# Substitutions in a nanobody against a Bacillaceae DUF3658 protein

The nanobody covered a mostly helical surface of a DUF3658 domain-containing protein from Bacillaceae. Acidic side chains lay there among aromatic and aliphatic ones, with lysines and parts of neighboring loops and strands completing the site. All structures described here were computed rather than measured, so every effect on binding is a prediction.

Target sequence: MIEEELQTIYKYSQENKQILSDIERKHFEKEWLDLSNNFGTLRIWENGEIKVVAENYYDDFIIEKAKKLIGKKKGFLMCARLVGEVYGHILQYIGDSFLEYRVRKLIEKGIFEYKGSLEAMRYYSIKFK

Starting nanobody: EVQLLESGGGLVQAGDSLRLSCAASGRTFDIITVGWFRQAPGKEREFVAAIRWISGNTYYADSVKGRFTISRDNAKNTVYLQMNSLKPEDTAIYYCAAELKYHLEIPIRPSEYDYWGQGTQVTVSS

In silico complex, binder last:
Amino acid sequence: MIEEELQTIYKYSQENKQILSDIERKHFEKEWLDLSNNFGTLRIWENGEIKVVAENYYDDFIIEKAKKLIGKKKGFLMCARLVGEVYGHILQYIGDSFLEYRVRKLIEKGIFEYKGSLEAMRYYSIKFK
Amino acid sequence: EVQLLESGGGLVQAGDSLRLSCAASGRTFDIITVGWFRQAPGKEREFVAAIRWISGNTYYADSVKGRFTISRDNAKNTVYLQMNSLKPEDTAIYYCAAELKYHLEIPIRPSEYDYWGQGTQVTVSS
């Protein structure tokens, strides 16, 4: 009985972790973002548990999306478009401000160069340096 | 197609350093990750280190952390493995490999790499 109840609770938790109300989703996203920015690490949700990763964990995913969006033309890509593409393909509640923070780090590292104003992601574009 | 050419192997004494090179040619823009593996006689190939081609982010097996450094020269499309404080246990054939299919986690299994170099022998005498 107790084992069966625990199995039922576990199964319900797994089935419902991917279906959250909009309010719960926003609260969860904020909580994750706040924790992630405190110590240069990122906390992600994977297979029913929290996993601690380096804050650059998604940098290569950002780069991969930039390669696909820019293609062989090697032109400029609006930062907001890149962030939106990455955000829409991550099954985590990671906010666009964190993703833009990583784009700026990639600029700082010389992976990207930019044109425009760094005031907000809609005001500048990046390309591979 | 990607071609990988290793160099820099040899016979050294314990405590010595050695630098391996892996020169890449062909579809180098499509490379996602370059990894170093090694295979001692009678053993399976094991992961040593990897570097993301564009970001330069690096990853190491626990057995080599602090002693080995992987790096990339963007101008030469070449990946290096600097091996310091070598031990007899580091004796193996060292292979470089390239992944062209993106994986979010760094690939540590040989089956996840698409192209392989010929290997270079490193022998560390006591």
């Amino acid at each position: 009985m107790i084992e069966e109840e625990l199995q039922t609770i576990y199964k319900y938790s797994q089935e419902n972790k991917q279906i959250l109300s909009d309010i719960e989703r926003k609260h969860f996203e904020k909580e994750w973002l706040d924790l992630s920015n405190n110590f240069g690490t990122l906390r992600i949700w994977e297979n029913g548990e929290i996993k601690v990763v380096a804050e650059n964990y998604y940098d290569d995913f950002i780069i991969e999306k930039a390669k696909k969006l820019i293609g062989k033309k090697k032109g400029f890509l609006m930062c907001a478009r890149l962030v939106g593409e990455v955000y829409g393909h991550i099954l985590q509640y990671i906010g666009d401000s964190f993703l833009e923070y990583r784009v700026r780090k990639l600029i700082e590292k010389g992976i990207f160069e930019y044109k425009g104003s760094l005031e907000a992601m809609r005001y500048y574009s990046i390309k591979f340096k | 197609e990607v071609q990988l050419l290793e160099s820099g192997g040899g016979l050294v004494q314990a405590g010595d350093s050695l630098r391996l090179s892996c020169a890449a040619s062909g579809r180098t823009f499509d490379i996602i990750t370059v990894g170093w593996f090694r295979q001692a006689p009678g053993k399976e190939r094991e992961f040593v280190a990897a570097i993301r081609w564009i970001s330069g982010n690096t990853y190491y097996a626990d057995s080599v952390k602090g002693r080995f450094t992987i790096s990339r020269d963007n101008a030469k499309n070449t990946v290096y493995l600097q091996m310091n404080s070598l031990k007899p246990e580091d004796t193996a054939i060292y292979y470089c490999a390239a992944e062209l299919k993106y994986h979010l986690e760094i690939p540590i299994r040989p089956s996840e790499y698409d192209y392989w170099g010929q290997g270079t022998q490193v022998t560390v005498s006591s």

Residues are numbered sequentially along each chain, not by an antibody scheme. At the start, the nanobody's CDR1 loop met target K67. CDR2 bonded to target N56, D60 and K109 and rested on I63, K67 and F128, while CDR3 reached target K51, Y57, Y58, D60, F61 and E64. Each design was made from the baseline, the best design up to that point, and compared with it.

## N57S and E105V

Combining N57S in CDR2 with E105V in CDR3 left predicted affinity about the same. Serine lost the asparagine's hydrogen bonds to target N56 and K109. Valine gave up a salt bridge to target K51 and contact with target Y57, but also removed a negative charge near target E46. That relief, or new CDR1 contacts with target K67 and K72, may have offset the losses. Neither substitution was kept.

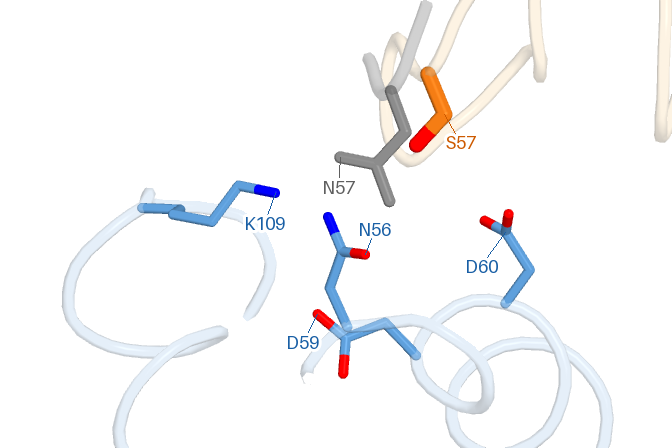
N57S beside target N56, D59, D60 and K109, with the old side chain gray, the new one orange and target residues blue. Throughout, dashed lines are the polar contacts of just the one model drawn; only those that persist from model to model count as bonds in the text.

## I54W and L104S

The design carrying I54W and L104S was a far poorer predicted binder. In the baseline, I54 of CDR2 lay against target I63, K67 and F128, and L104 of CDR3 against target Y57 and Y58. The variant could not be placed reliably, so crowding by tryptophan and lost hydrophobic contact at serine remained only possible explanations.

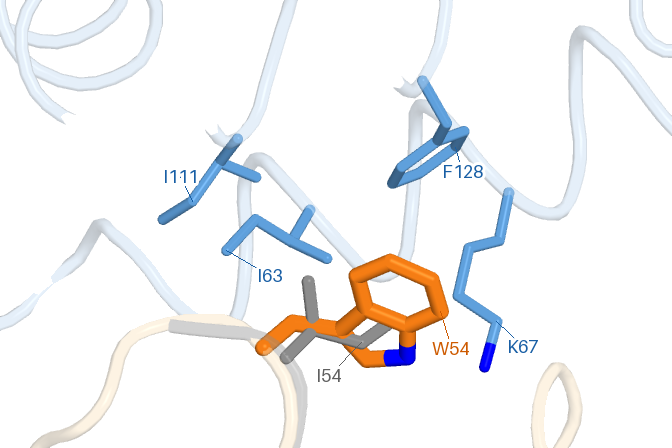
I54W with target I63, K67, I111 and F128.

## N57T, E99T and L104G

Together, N57T, E99T and L104G were predicted to impair binding. Binder N57 had made hydrogen bonds to the target, whereas E99 in CDR3 had no persistent contact. Glycine removed the side chain that had covered target Y57 and Y58, a plausible cost, although no dependable model of the complex was obtained.

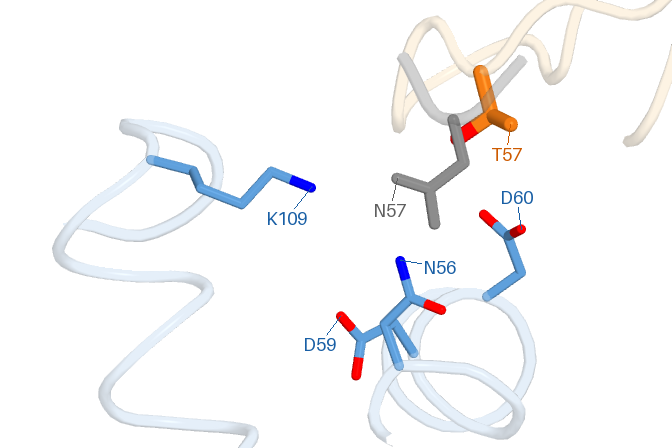
N57T near target N56, D59, D60 and K109.

## F29L

F29L in CDR1 made little difference to predicted binding and was not retained. Phenylalanine had leaned on target K67 and hydrogen-bonded to it through the backbone, while leucine made no lasting contact. Those interactions apparently contributed little in the starting design.

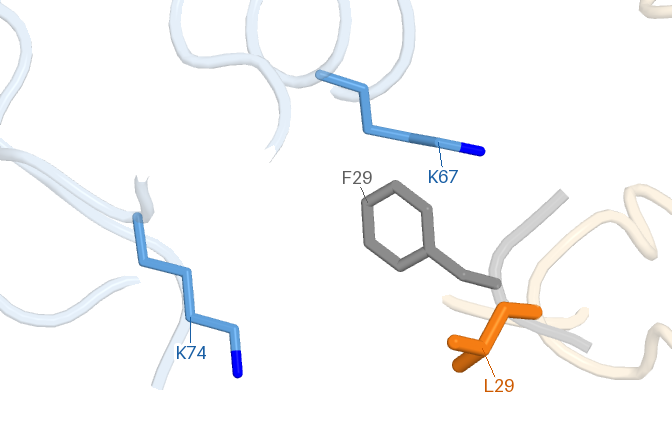
F29L with target K67 and K74.

## I54R

On its own, I54R was strongly disfavored by the calculation. It put a long, charged side chain where isoleucine had fitted against target I63, F128 and K67. The resulting pose was uncertain, but a largely nonpolar patch bordered by lysine would be expected to suit arginine poorly.

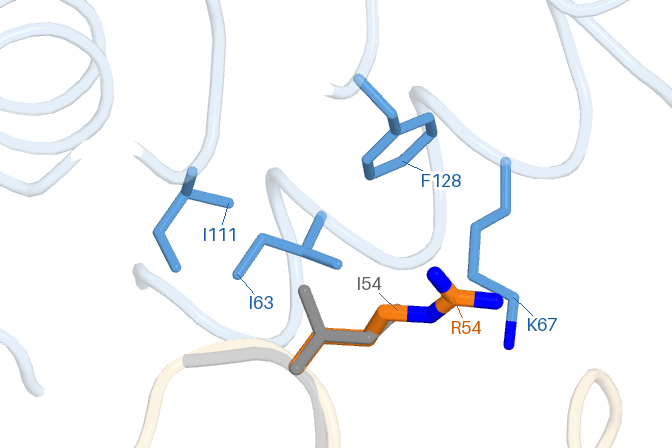
I54R laid onto the baseline pose, with target I63, K67, I111 and F128.

## R52K

Predicted affinity was lower with R52K in CDR2. Lysine still touched target D60 but lost arginine's salt bridge, and binder N57, Y102 and E105 also lost interactions. Positive charge alone seemed insufficient, perhaps because arginine's longer reach and broad guanidinium group met the carboxylate better.

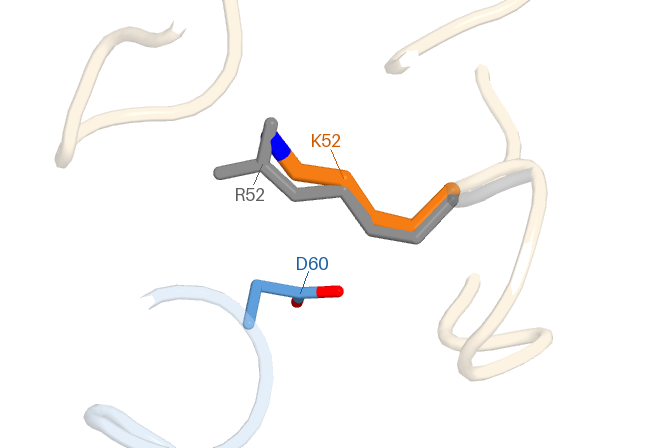
R52K beside target D60.

## N57R

The calculation was essentially indifferent to N57R. Arginine formed a salt bridge with target D60 in place of the hydrogen bonds to target N56 and K109, and the backbone of binder S55 lost its bond to that lysine. The exchange appeared roughly even, and the starting design remained the baseline.

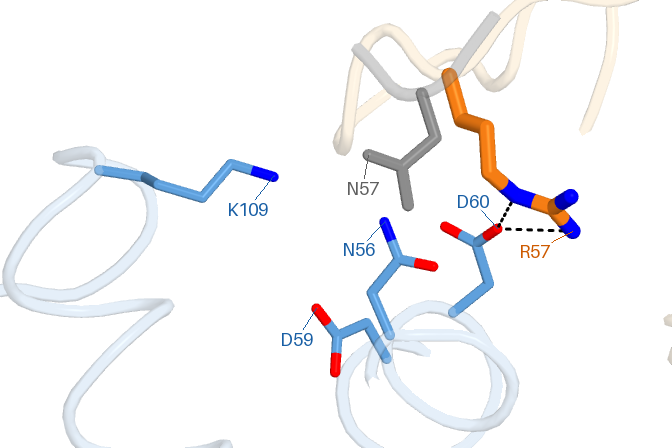
N57R among target N56, D59, D60 and K109.

## Y59T

Y59T in CDR2 was predicted to improve binding and gave the new baseline. Tyrosine had only grazed target D60, and threonine made no persistent contact, so local contacts did not explain the gain. Elsewhere, binder F29 gained packing against target G71 and K72, and the backbone of binder I31 bonded to target K67, while CDR2 lost its hydrogen bonds to target N56 and K109. The smaller residue may have let the nanobody settle toward its CDR1 side.

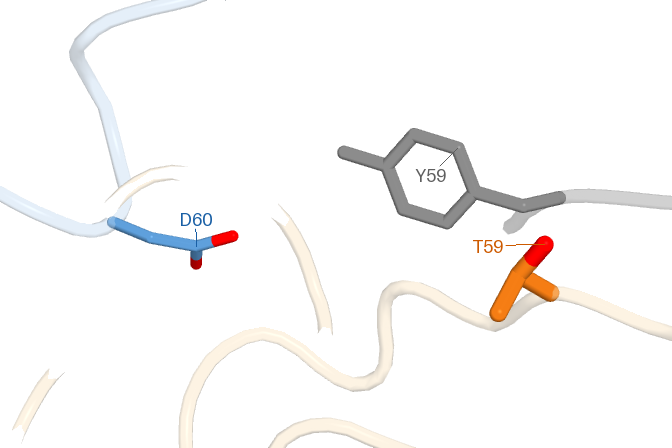
Y59T near target D60.

## I32V, Y102F and H103D

Adding I32V in CDR1 with Y102F and H103D in CDR3 produced a better predicted binder, and all three were carried forward. Valine settled against target E64, which isoleucine had only brushed. Phenylalanine kept the packing against target D60, F61 and E64 without tyrosine's hydrogen bond to the F61 backbone. Binder position 103 had no regular contact before or after. Closer packing at target E64 may have helped, but no substitution could be credited individually.

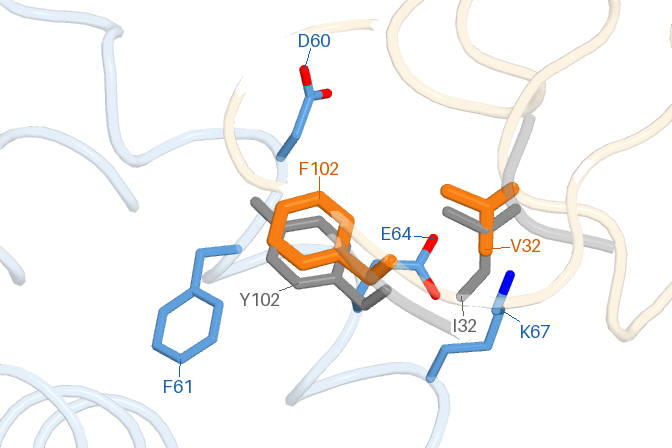
Y102F and I32V with target D60, F61, E64 and K67.

## F102W

With F102W, predicted affinity was much lower. Tryptophan stayed against target D60 and F61 but lost the contact that phenylalanine had made with E64. The larger indole ring probably fitted this stretch of helix poorly.

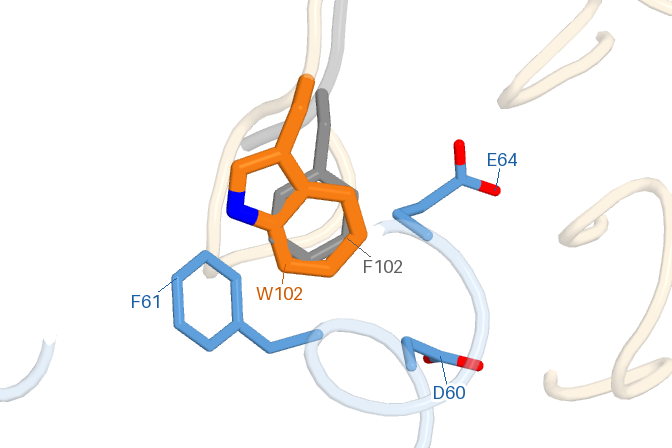
F102W against target D60, F61 and E64.

## I31T, V32P and F102Y

The calculation strongly disfavored the combination of I31T, V32P and F102Y. Binder I31 had bonded to target K67 through its backbone, while V32 and F102 had both touched target E64. No trustworthy pose emerged. Proline restricts the backbone and may have distorted CDR1, though its effect was not isolated.

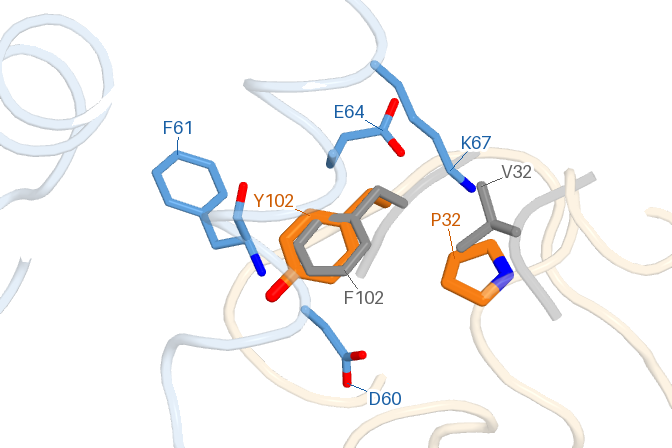
F102Y and V32P with target D60, F61, E64 and K67.

## D30Y, S55K and F102Y

D30Y, S55K and F102Y together were predicted to impair binding severely. Binder D30 in CDR1 had made only glancing contact with target K67, but S55 in CDR2 had hydrogen-bonded to target D60, which F102 also touched. Lysine might have been too long to replace serine despite its complementary charge, although the variant's placement was too uncertain to tell.

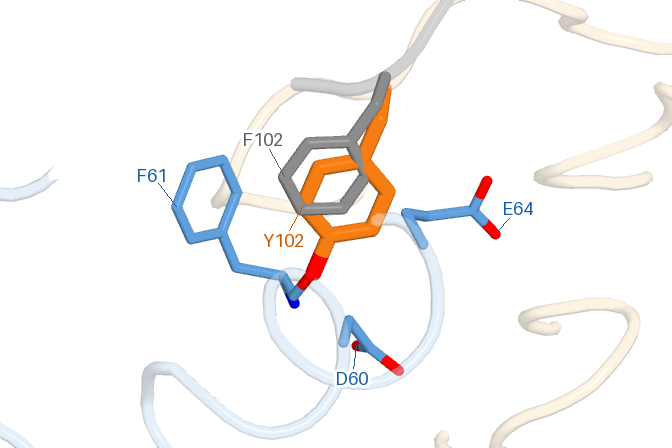
F102Y laid onto the baseline pose, with target D60, F61 and E64.

## I54T, S55I and F102M

A much poorer predicted binder resulted from I54T, S55I and F102M. Threonine offered less nonpolar surface for target I63 and F128, and isoleucine lacked the serine hydroxyl for bonding to target D60. Either could have been costly. The new contacts could not be modeled reliably, and methionine's contribution could not be separated from the others.

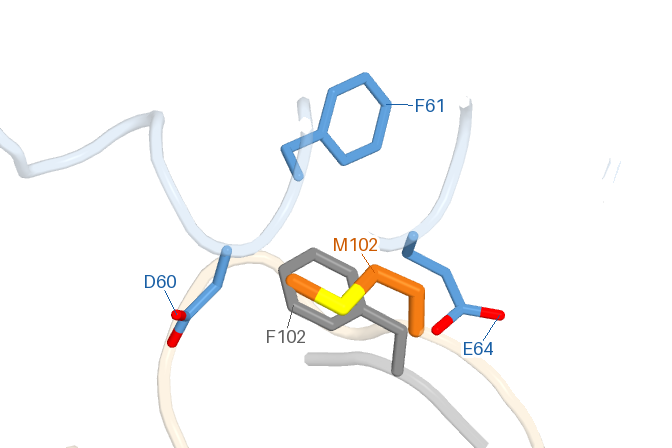
F102M beside target D60, F61 and E64.

## D30E, I31F and S55N

Predicted affinity was far lower for the design with D30E, I31F and S55N. All three enlarged side chains, the first two near target K67 and the third at the hydrogen bond to target D60. Crowding was a reasonable guess, but there was no dependable structure to support it.

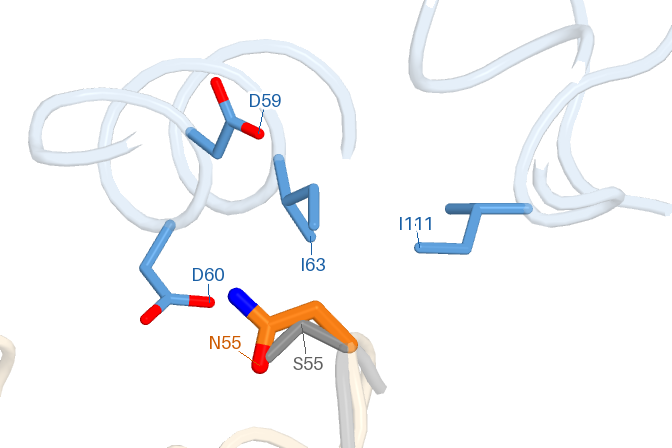
S55N laid onto the baseline pose, with target D59, D60, I63 and I111.

## D30E and R52H

Pairing D30E with R52H was disfavored by the calculation. Glutamate, like aspartate, only skimmed target K67. Histidine touched target D60 and I63 and hydrogen-bonded to E64, but the salt bridge to D60 was gone. As with R52K, losing that bridge was the likely cost.

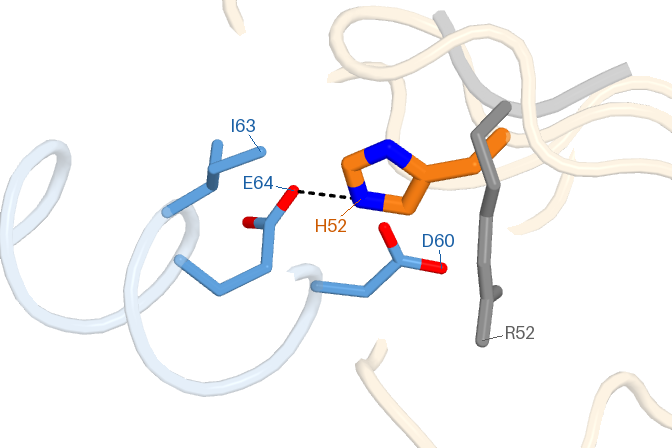
R52H with target D60, I63 and E64.

## F102Y and E105N

F102Y with E105N gave a poorer predicted binder. Tyrosine kept the ring's packing and restored the hydrogen bond to the backbone of target F61. Asparagine lost glutamate's salt bridge to target K51 and its hydrogen bond to target Y57. Those losses may have mattered, yet E105V had been tolerated alongside N57S in the starting design, so the cause remained unsettled.

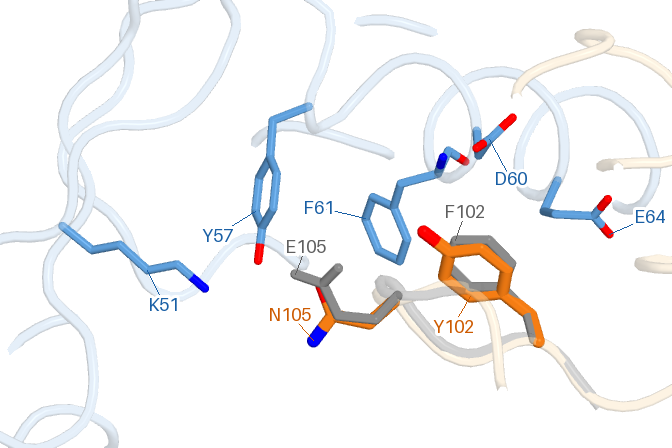
F102Y and E105N with target K51, Y57, D60, F61 and E64.

## N57Y and F102M

N57Y combined with F102M was favored by the calculation, and both were kept. In the baseline, binder N57 had hydrogen-bonded to target D60. Tyrosine instead lay against target N56, D59 and K109 and hydrogen-bonded to D59. Methionine preserved the contacts with target D60, F61 and E64, and binder E105 gained packing against target Y57. The broader reach of the new tyrosine may have helped, but neither substitution was tested alone.

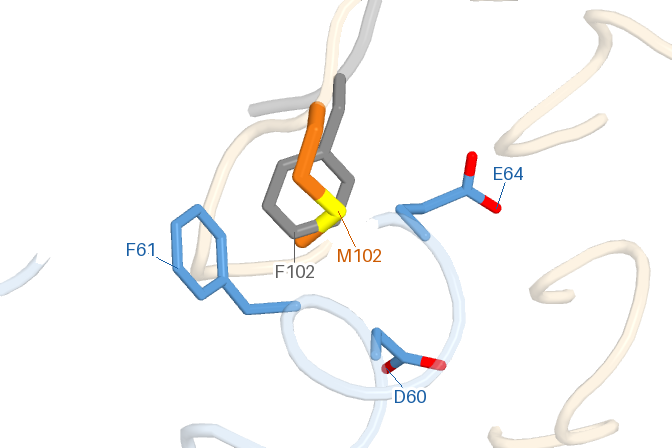
F102M against target D60, F61 and E64.

## I32V, N57Y, Y59T, Y102M and H103D together

This last design was the best overall. With five substitutions relative to the start, it was a far better predicted binder, and its interface was modeled with confidence.

Final nanobody: EVQLLESGGGLVQAGDSLRLSCAASGRTFDIVTVGWFRQAPGKEREFVAAIRWISGYTTYADSVKGRFTISRDNAKNTVYLQMNSLKPEDTAIYYCAAELKMDLEIPIRPSEYDYWGQGTQVTVSS

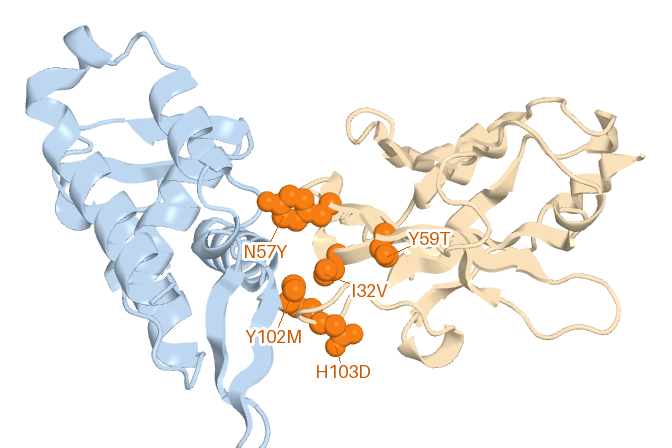
The whole final complex, with the target pale blue, the binder pale orange and side chains that differ from the start as orange spheres.

The predictions favored a binder that met target D60 with arginine at position 52 and serine at 55, and the patch around target I63 and F128 with isoleucine at 54. In CDR3, they favored leucine at 104 against target Y57, Y58 and F61, and methionine or phenylalanine at 102 across target D60, F61 and E64. Binder E105 paired with target K51, although the need for it was less clear. The best design also placed tyrosine at binder position 57 against target D59, the smaller threonine at 59, and valine at 32 against target E64, while the backbone of binder F29 and I31 held target K67.

The clearest things to avoid, according to single substitutions in the binder, were lysine at 52, arginine at 54 and tryptophan at 102. Larger residues at 55, serine or glycine at 104 and proline at 32 also appeared only in disfavored designs, but always alongside other substitutions, so those warnings were less certain.